Designing a minibinder against a putative pre-16S rRNA nuclease

The site on this putative pre-16S rRNA nuclease from Desulfovibrionales mixes hydrophobic side chains with charged and polar ones, spread over helices, strands and loops. A binder must cover the nonpolar surface while accommodating polar groups that would otherwise face water. All structures and binding effects described here are computed, not measured.

Target sequence: MMKYLAVDYGEKRVGLAVSDPAGKLAFPFKTLHNHGKKALADELVALMDEHAVDAVVIGLPVPEQGLSTDQALNAVAEAPEDSTLVMRQIRNLAASLARRTDRPILFEDETLSSFDAEETLKARGLSGTALAEVVDQQAAVHILETYLARGENL

Starting binder, 91 residues: SDDDDEELLATFILMLIRLEKILKKGDKESYEFGVEFIEEWVAENLSKSERKDLDELFEELEESDEKSFREIEDKMIKEFRKVMRRRRRRR

Co-folded model of the target and the binder:
């Protein structure tokens, strides 16, 4: 049984989701402000310690899924130039995490994310900045749901 | 800050939306876990005095079915907004 933290990386904001201790459900958690890879890695490890998280799943804008940390880092290094900045930042974050924790660092493809929930969120009174922050968290939820569904089939 | 408080409200609403999906699937064990997860999250982010009315609503939420969920959800969102408004006025 493993509890997961999922990360939707962005240059300014980082959306987070967490699973239950059995690793069956994904819930939105919070949005962090990105102040650089070292600060972000420190914040993520602190959150994982505080909330008893066993592993981290980082979303990748690539088609490869289920990769080991080494395979994912190689895929990031070979990414096309237009996606290279974000992929390089994700690689650097993963490396920073690997230096700070023995927890598994896992990756999941985020390119097929859907936000059918926008109208539902607006109906409950969300708008503007608050809506944007929830979209980041929902992206992290989707990353985690996709990852958990793979494990359920295996 | 006001931005932090708006994020808390947004996260809370998204949690309730996801809890409703679990309820509709009929997974009672997951629903009970989801209610407990949200309640714990609220306790981490709101003070005891701030969450007093919400704590009572969590008891109703635990026993909700599909018919009662939306009414309780609406009440919970309204209470959370009241807390956020009080914080903003006091700043």
């Amino acid at each position: 049984m493993m509890k997961y933290l999922a990360v939707d990386y962005g240059e300014k904001r980082v959306g987070l989701a967490v699973s239950d201790p059995a690793g069956k459900l994904a819930f939105p958690f919070k949005t962090l402000h990105n102040h650089g890879k070292k600060a972000l890695a420190d914040e993520l490890v602190a959150l994982m310690d505080e909330h008893a998280v066993d592993a981290v799943v980082i979303g990748l804008p690539v088609p490869e899924q289920g990769l080991s940390t080494d395979q994912a880092l190689n895929a990031v290094a070979e990414a096309p130039e237009d996606s290279t900045l974000v992929m390089r930042q994700i690689r650097n974050l993963a490396a920073s995490l690997a230096r700070r924790t023995d927890r598994p660092i896992l990756f999941e493809d985020e390119t097929l994310s859907s936000f059918d929930a926008e109208e539902t969120l607006k109906a409950r009174g969300l708008s503007g900045t608050a809506l944007a922050e929830v979209v980041d968290q929902q992206a992290a939820v989707h990353i985690l749901e996709t990852y958990l569904a793979r494990g359920e089939n295996l | 800050s006001d931005d932090d408080d708006e994020e808390l409200l947004a996260t809370f609403i998204l949690m309730l939306i996801r809890l409703e999906k679990i309820l509709k699937k009929g997974d009672k064990e997951s629903y009970e876990f989801g209610v407990e997860f949200i309640e714990e999250w609220v306790a981490e982010n709101l003070s005891k005095s701030e969450r007093k009315d919400l704590d009572e609503l969590f008891e109703e939420l635990e026993e909700s079915d599909e018919k009662s969920f939306r009414e309780i959800e609406d009440k919970m969102i309204k209470e959370f907004r009241k807390v956020m408004r009080r914080r903003r006025r006091r700043r």

The binder's first helix lies along the target's helical residues and crosses target P28. Its second helix meets target V18, L25 and F27, and its fourth reaches target R124. Each variant is compared with the parent, the best design up to that point.

1. When E7T is modeled, the complex with the target is stabilized. In the first helix, binder E7 hydrogen-bonds to target T31 but sits near the like charge of target E133. Threonine gives up T31 and hydrogen-bonds to E133 instead. Replacing repulsion with a short polar contact plausibly explains the gain, and this variant becomes the parent.

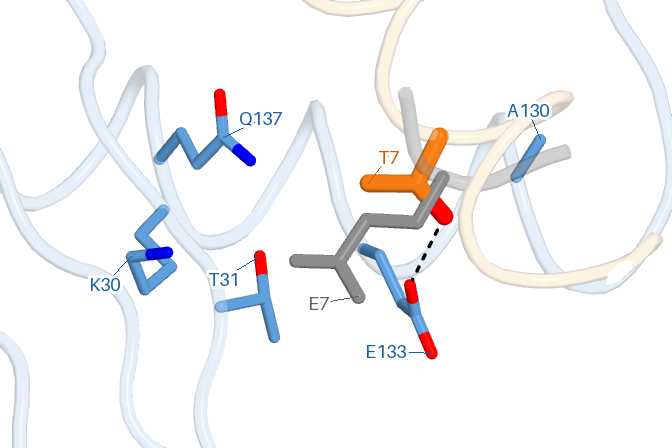
E7T, with the old side chain in gray, the new one in orange, and target residues including T31 and E133 in blue. Only one of the repeated predictions is pictured each time, with dashes for its possible hydrogen bonds; the discussion ignores those that don't recur across predictions.

2. With L14H, predicted binding goes down. Binder L14, also in the first helix, nestles against target P28, V134 and Q138. Histidine keeps these neighbors and adds a hydrogen bond to Q138, which probably fails to repay the cost of burying a polar ring. Leucine stays.

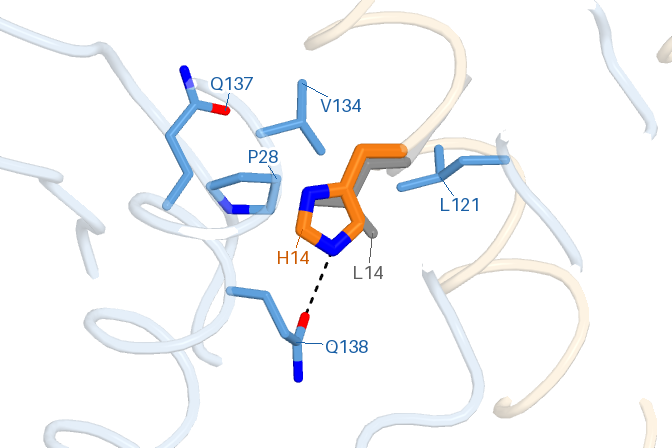
L14H beside target P28, V134 and Q138.

3. What E6D produces is essentially unaltered predicted binding. Near the start of the first helix, either acid only grazes target A130, so shortening the side chain has little to disturb. The edit is not kept.

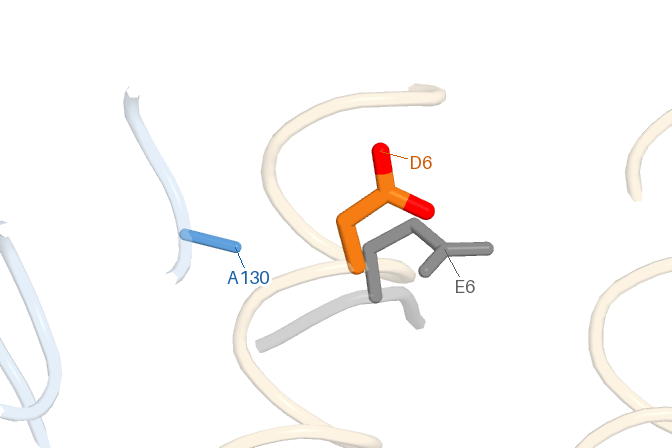
E6D beside target A130.

4. The binder bearing A10G is predicted to outperform the parent by a wide margin. Binder A10 presses against target L126, A130 and V134, whereas glycine only brushes L121, L126 and V134. Elsewhere, binder E6 settles against target A130, and binder D74 and I77 engage target R124. Glycine usually destabilizes a helix, but removing the methyl group may let this one seat better. The variant becomes the parent.

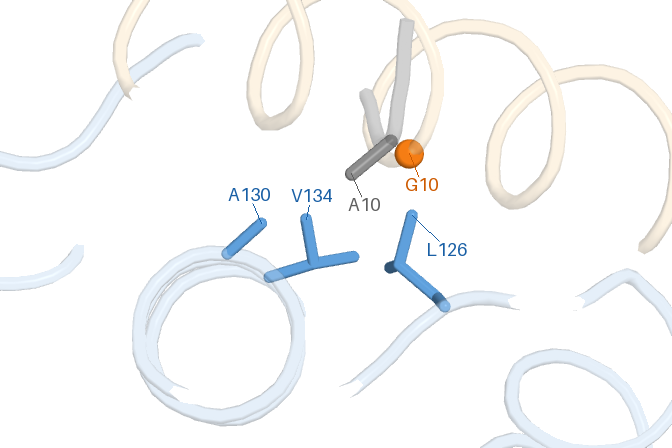
A10G beside target L126, A130 and V134.

5. Modeling F33I+G34A gives a more stable complex. Both second-helix positions scarcely reach the target beforehand. Now binder I33 rests on target D20 and L25, and binder A34 on target F27, while a salt bridge forms between binder E29 and target K24. A closer fit over this strand and loop is a likely cause, though neither edit can be credited alone. Both are carried forward.

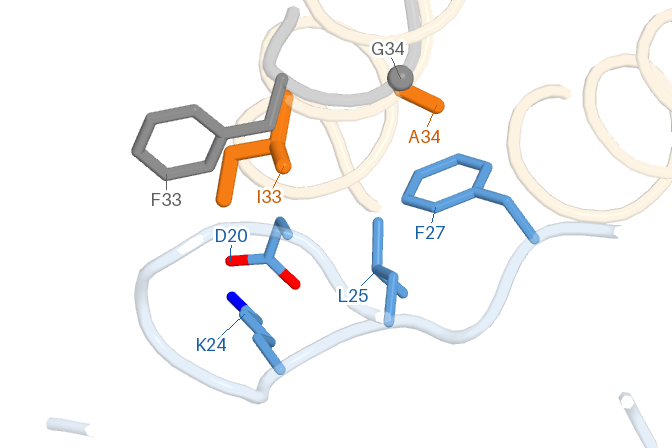
F33I+G34A beside target D20, K24, L25 and F27.

6. With I22L+D27L, predicted binding stays about level. Leucine at binder position 22 loosens the first helix's contact with target L25. Binder D27, in a loop, barely reaches target K24, and its replacement finds no lasting partner. Binder D74 and I77 also release target R124, at no evident net cost. The parent stands.

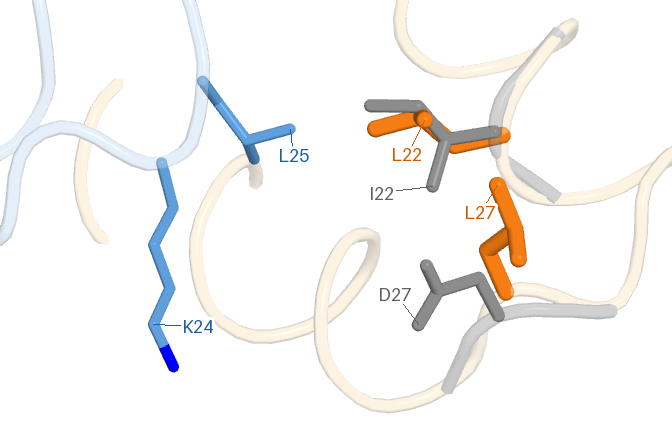
I22L+D27L beside target K24 and L25.

7. F37M yields about the same predicted binding. In the second helix, binder F37 lies against target strand residues V18 and F27. Methionine keeps those contacts and extends to target S19 and D20. A flexible hydrophobe apparently serves as well as the aromatic ring, and the edit is not adopted.

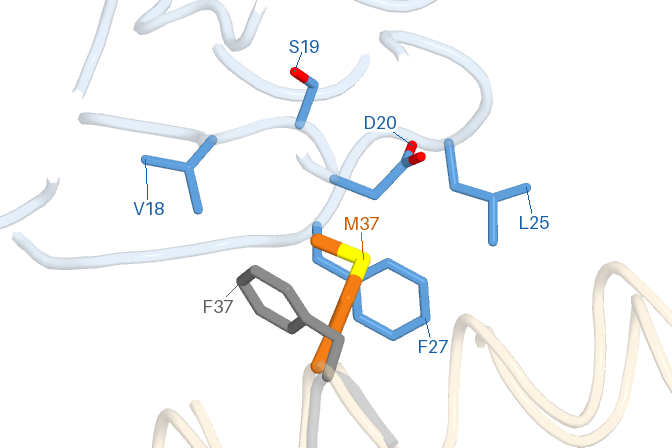
F37M beside target V18, S19, D20 and F27.

8. The binder bearing G10L+S30T is predicted to fall far below the parent. Threonine at binder position 30 touches target L25 just as serine does. Leucine at position 10 pushes in among target L126, A130, L131 and V134, and binder I13 loses target L121 and R124. Given the benefit of A10G, bulk at position 10 probably displaces the helix, although the edits are not separated. Both are dropped.

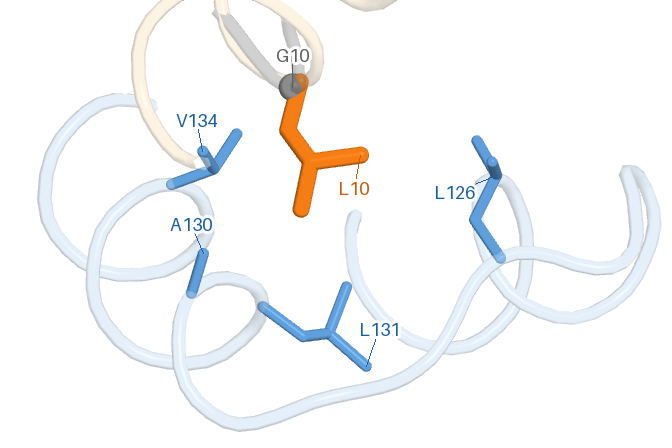
G10L beside target L126, A130, L131 and V134.

9. When D27I+F37D is modeled, the complex is destabilized. Isoleucine in the binder's loop makes no lasting target contact. Aspartate at position 37 loses target V18 and brings a negative charge near target D20. Since methionine is tolerated here, lost hydrophobic cover and repulsion are the likelier causes, but D27I may contribute. Neither edit is kept.

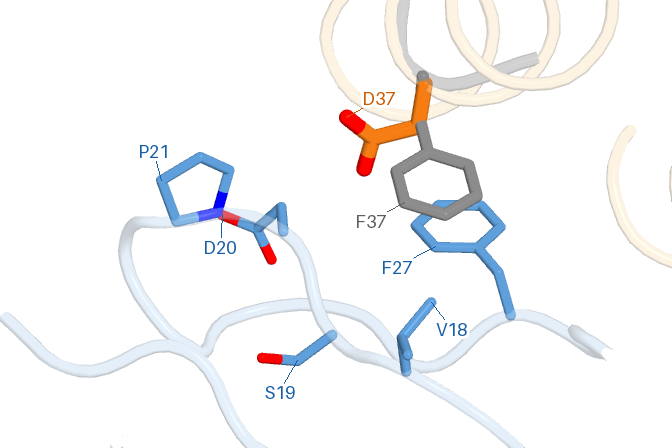
F37D beside target V18, D20 and F27.

10. With I17M, predicted binding holds steady. Binder I17, in the first helix, contacts target F115, T120 and L121, and methionine trades F115 for A117. This largely nonpolar patch seems to accept either shape. The parent keeps isoleucine.

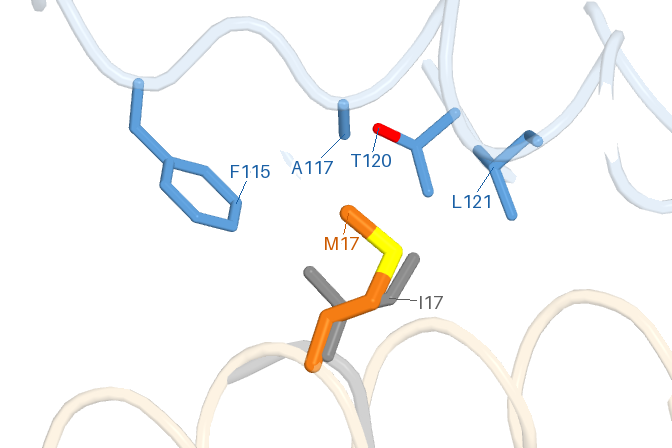
I17M beside target F115, A117, T120 and L121.

11. What E6M+S30D produces is little change in predicted binding. Binder E6 leans on target L126 and A130, which methionine only skims. Aspartate at position 30 retains target L25 and adds a salt bridge to target K24. The effects may be small or may cancel, and neither edit is retained.

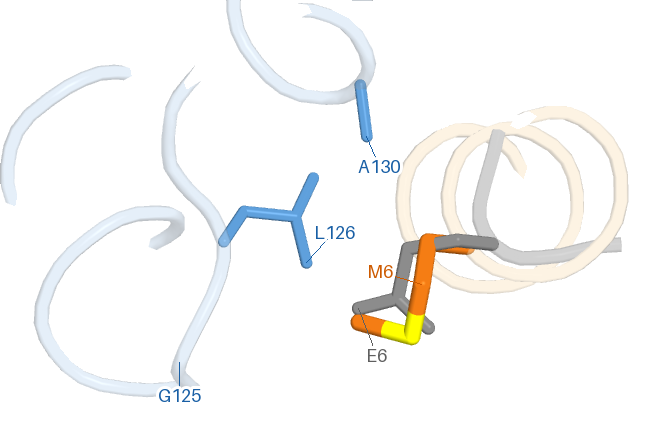
E6M beside target G125, L126 and A130.

12. The binder bearing E44M+D74A is predicted to perform like the parent. In the second helix, methionine firms up a marginal contact with target H51. In the fourth, alanine removes the salt bridge to target R124, and binder I77 leaves that arginine too. The bridge appears dispensable, unless the new contact compensates. The parent is unchanged.

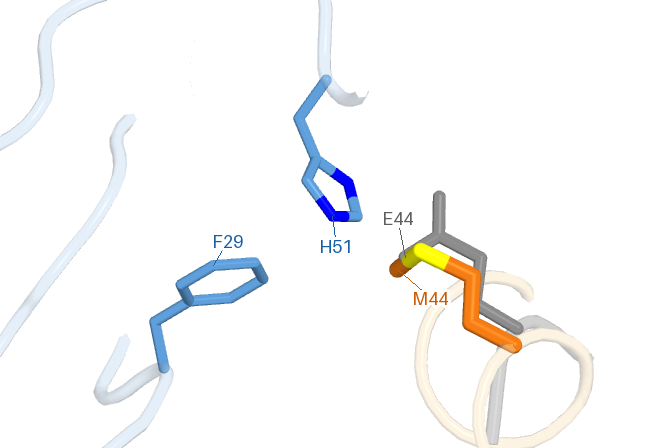
E44M beside target F29 and H51.

13. Modeling T7K+I17M gives a less stable complex. Methionine again exchanges target F115 for A117. Lysine replaces threonine's hydrogen bond to target E133 with a salt bridge and reaches target A130, while binder T11 loses its snug contact with target Q137. Because I17M alone is neutral, lysine is the probable cause, its length perhaps outweighing its favorable charge. The pair is discarded.

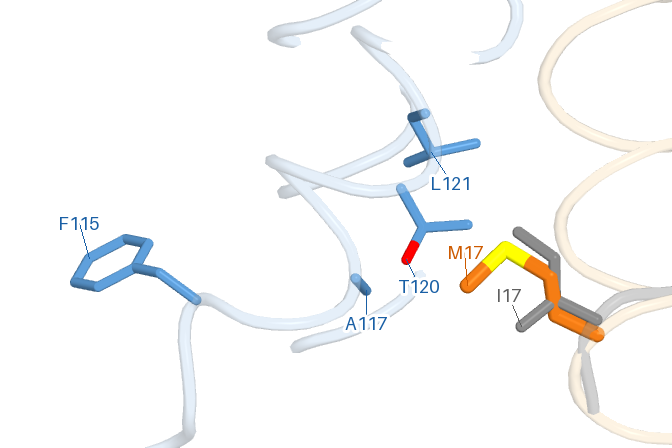
I17M beside target F115, A117, T120 and L121.

14. With L14P, predicted binding drops sharply. Proline still touches target P28 and V134 but loses Q138. It also lacks the backbone amide hydrogen that a helix needs, so it probably distorts the binder's main contact helix while filling less space. Leucine remains.

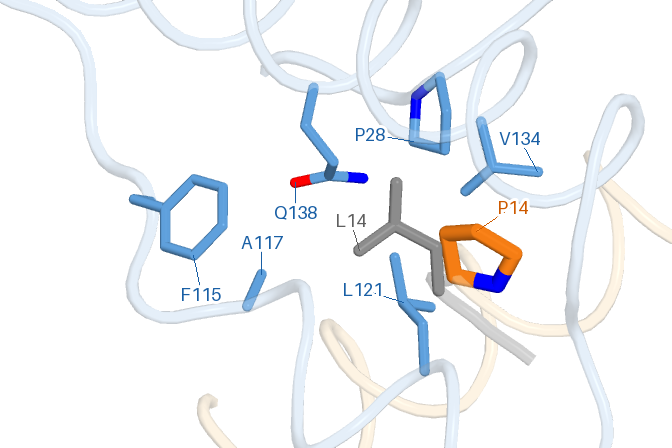
L14P beside target P28, V134 and Q138.

15. I13Q leaves predicted binding essentially unaltered. Glutamine lies against target L121 and R124, as isoleucine does, although binder D74 and I77 lose their hold on R124. This first-helix position may be exposed enough for the amide to stay hydrated. The edit is not taken up.

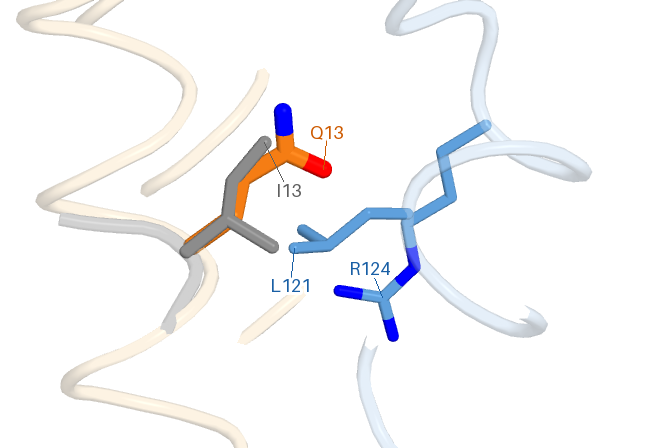
I13Q beside target L121 and R124.

16. The binder bearing T7F is predicted to underperform the parent badly. Phenylalanine touches target E133 but cannot replace threonine's hydrogen bond, and neighboring binder E6 loses target L126 and A130. Together with the glutamate and lysine results, this suggests that the position suits a small polar group. Threonine stays.

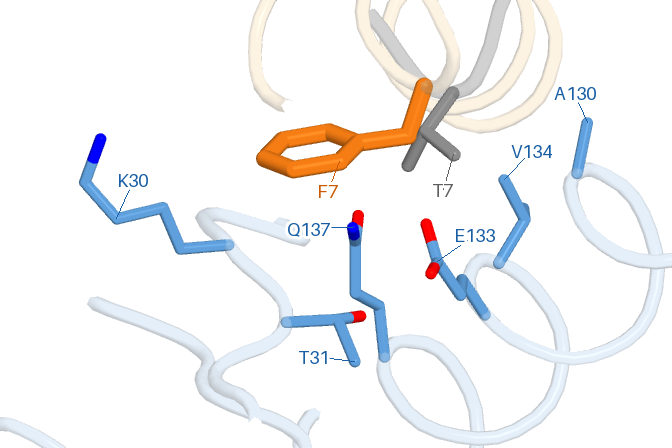
T7F beside target A130, E133, V134 and Q137.

17. When E29S is modeled, the stability of the complex is about the same. On the second helix, a salt bridge to target K24 becomes a hydrogen bond. Water probably competes with either interaction, leaving little difference between them. The parent is retained.

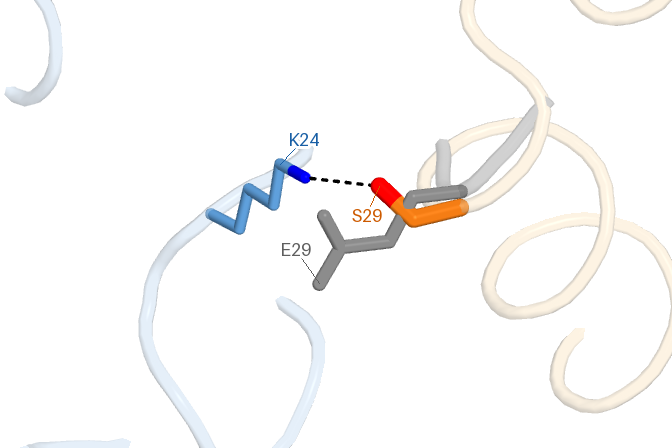
E29S beside target K24.

The best design overall carries E7T+A10G+F33I+G34A. It is predicted to bind far better than the starting binder, and its modeled interface is a confident one.

Final sequence: SDDDDETLLGTFILMLIRLEKILKKGDKESYEIAVEFIEEWVAENLSKSERKDLDELFEELEESDEKSFREIEDKMIKEFRKVMRRRRRRR

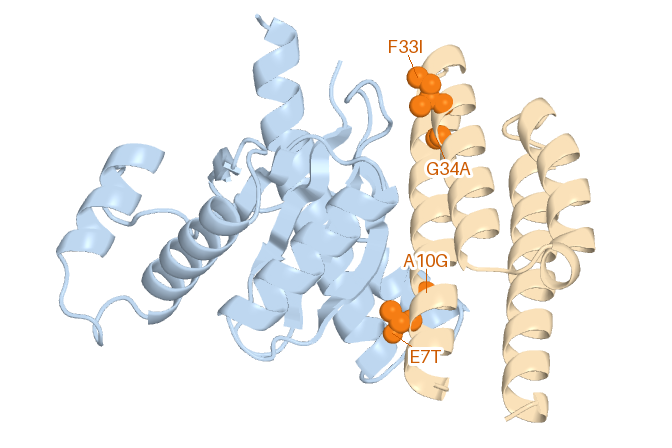
The final complex, with the target in pale blue, the binder in pale orange and side chains that differ from the start as orange spheres.

The predictions favor a first helix that fits closely against the target, with threonine at binder position 7 facing target E133, glycine at 10 near target L126 and V134, and leucine at 14 against target P28, V134 and Q138. Binder position 17 accepts isoleucine or methionine, and 13 tolerates glutamine. Binder T11 hydrogen-bonds to target Q137 and binder R18 pairs with target E145, though neither position is varied.

On the second helix, the predictions favor I33 with A34 over target L25 and F27, and phenylalanine or methionine at 37 against target V18. Salt bridges from binder positions 29 and 74 to target K24 and R124 appear less important. The choices to avoid are long or bulky side chains at 7, histidine or proline at 14 and, on the evidence of paired edits, bulk at 10 or an acid at 37.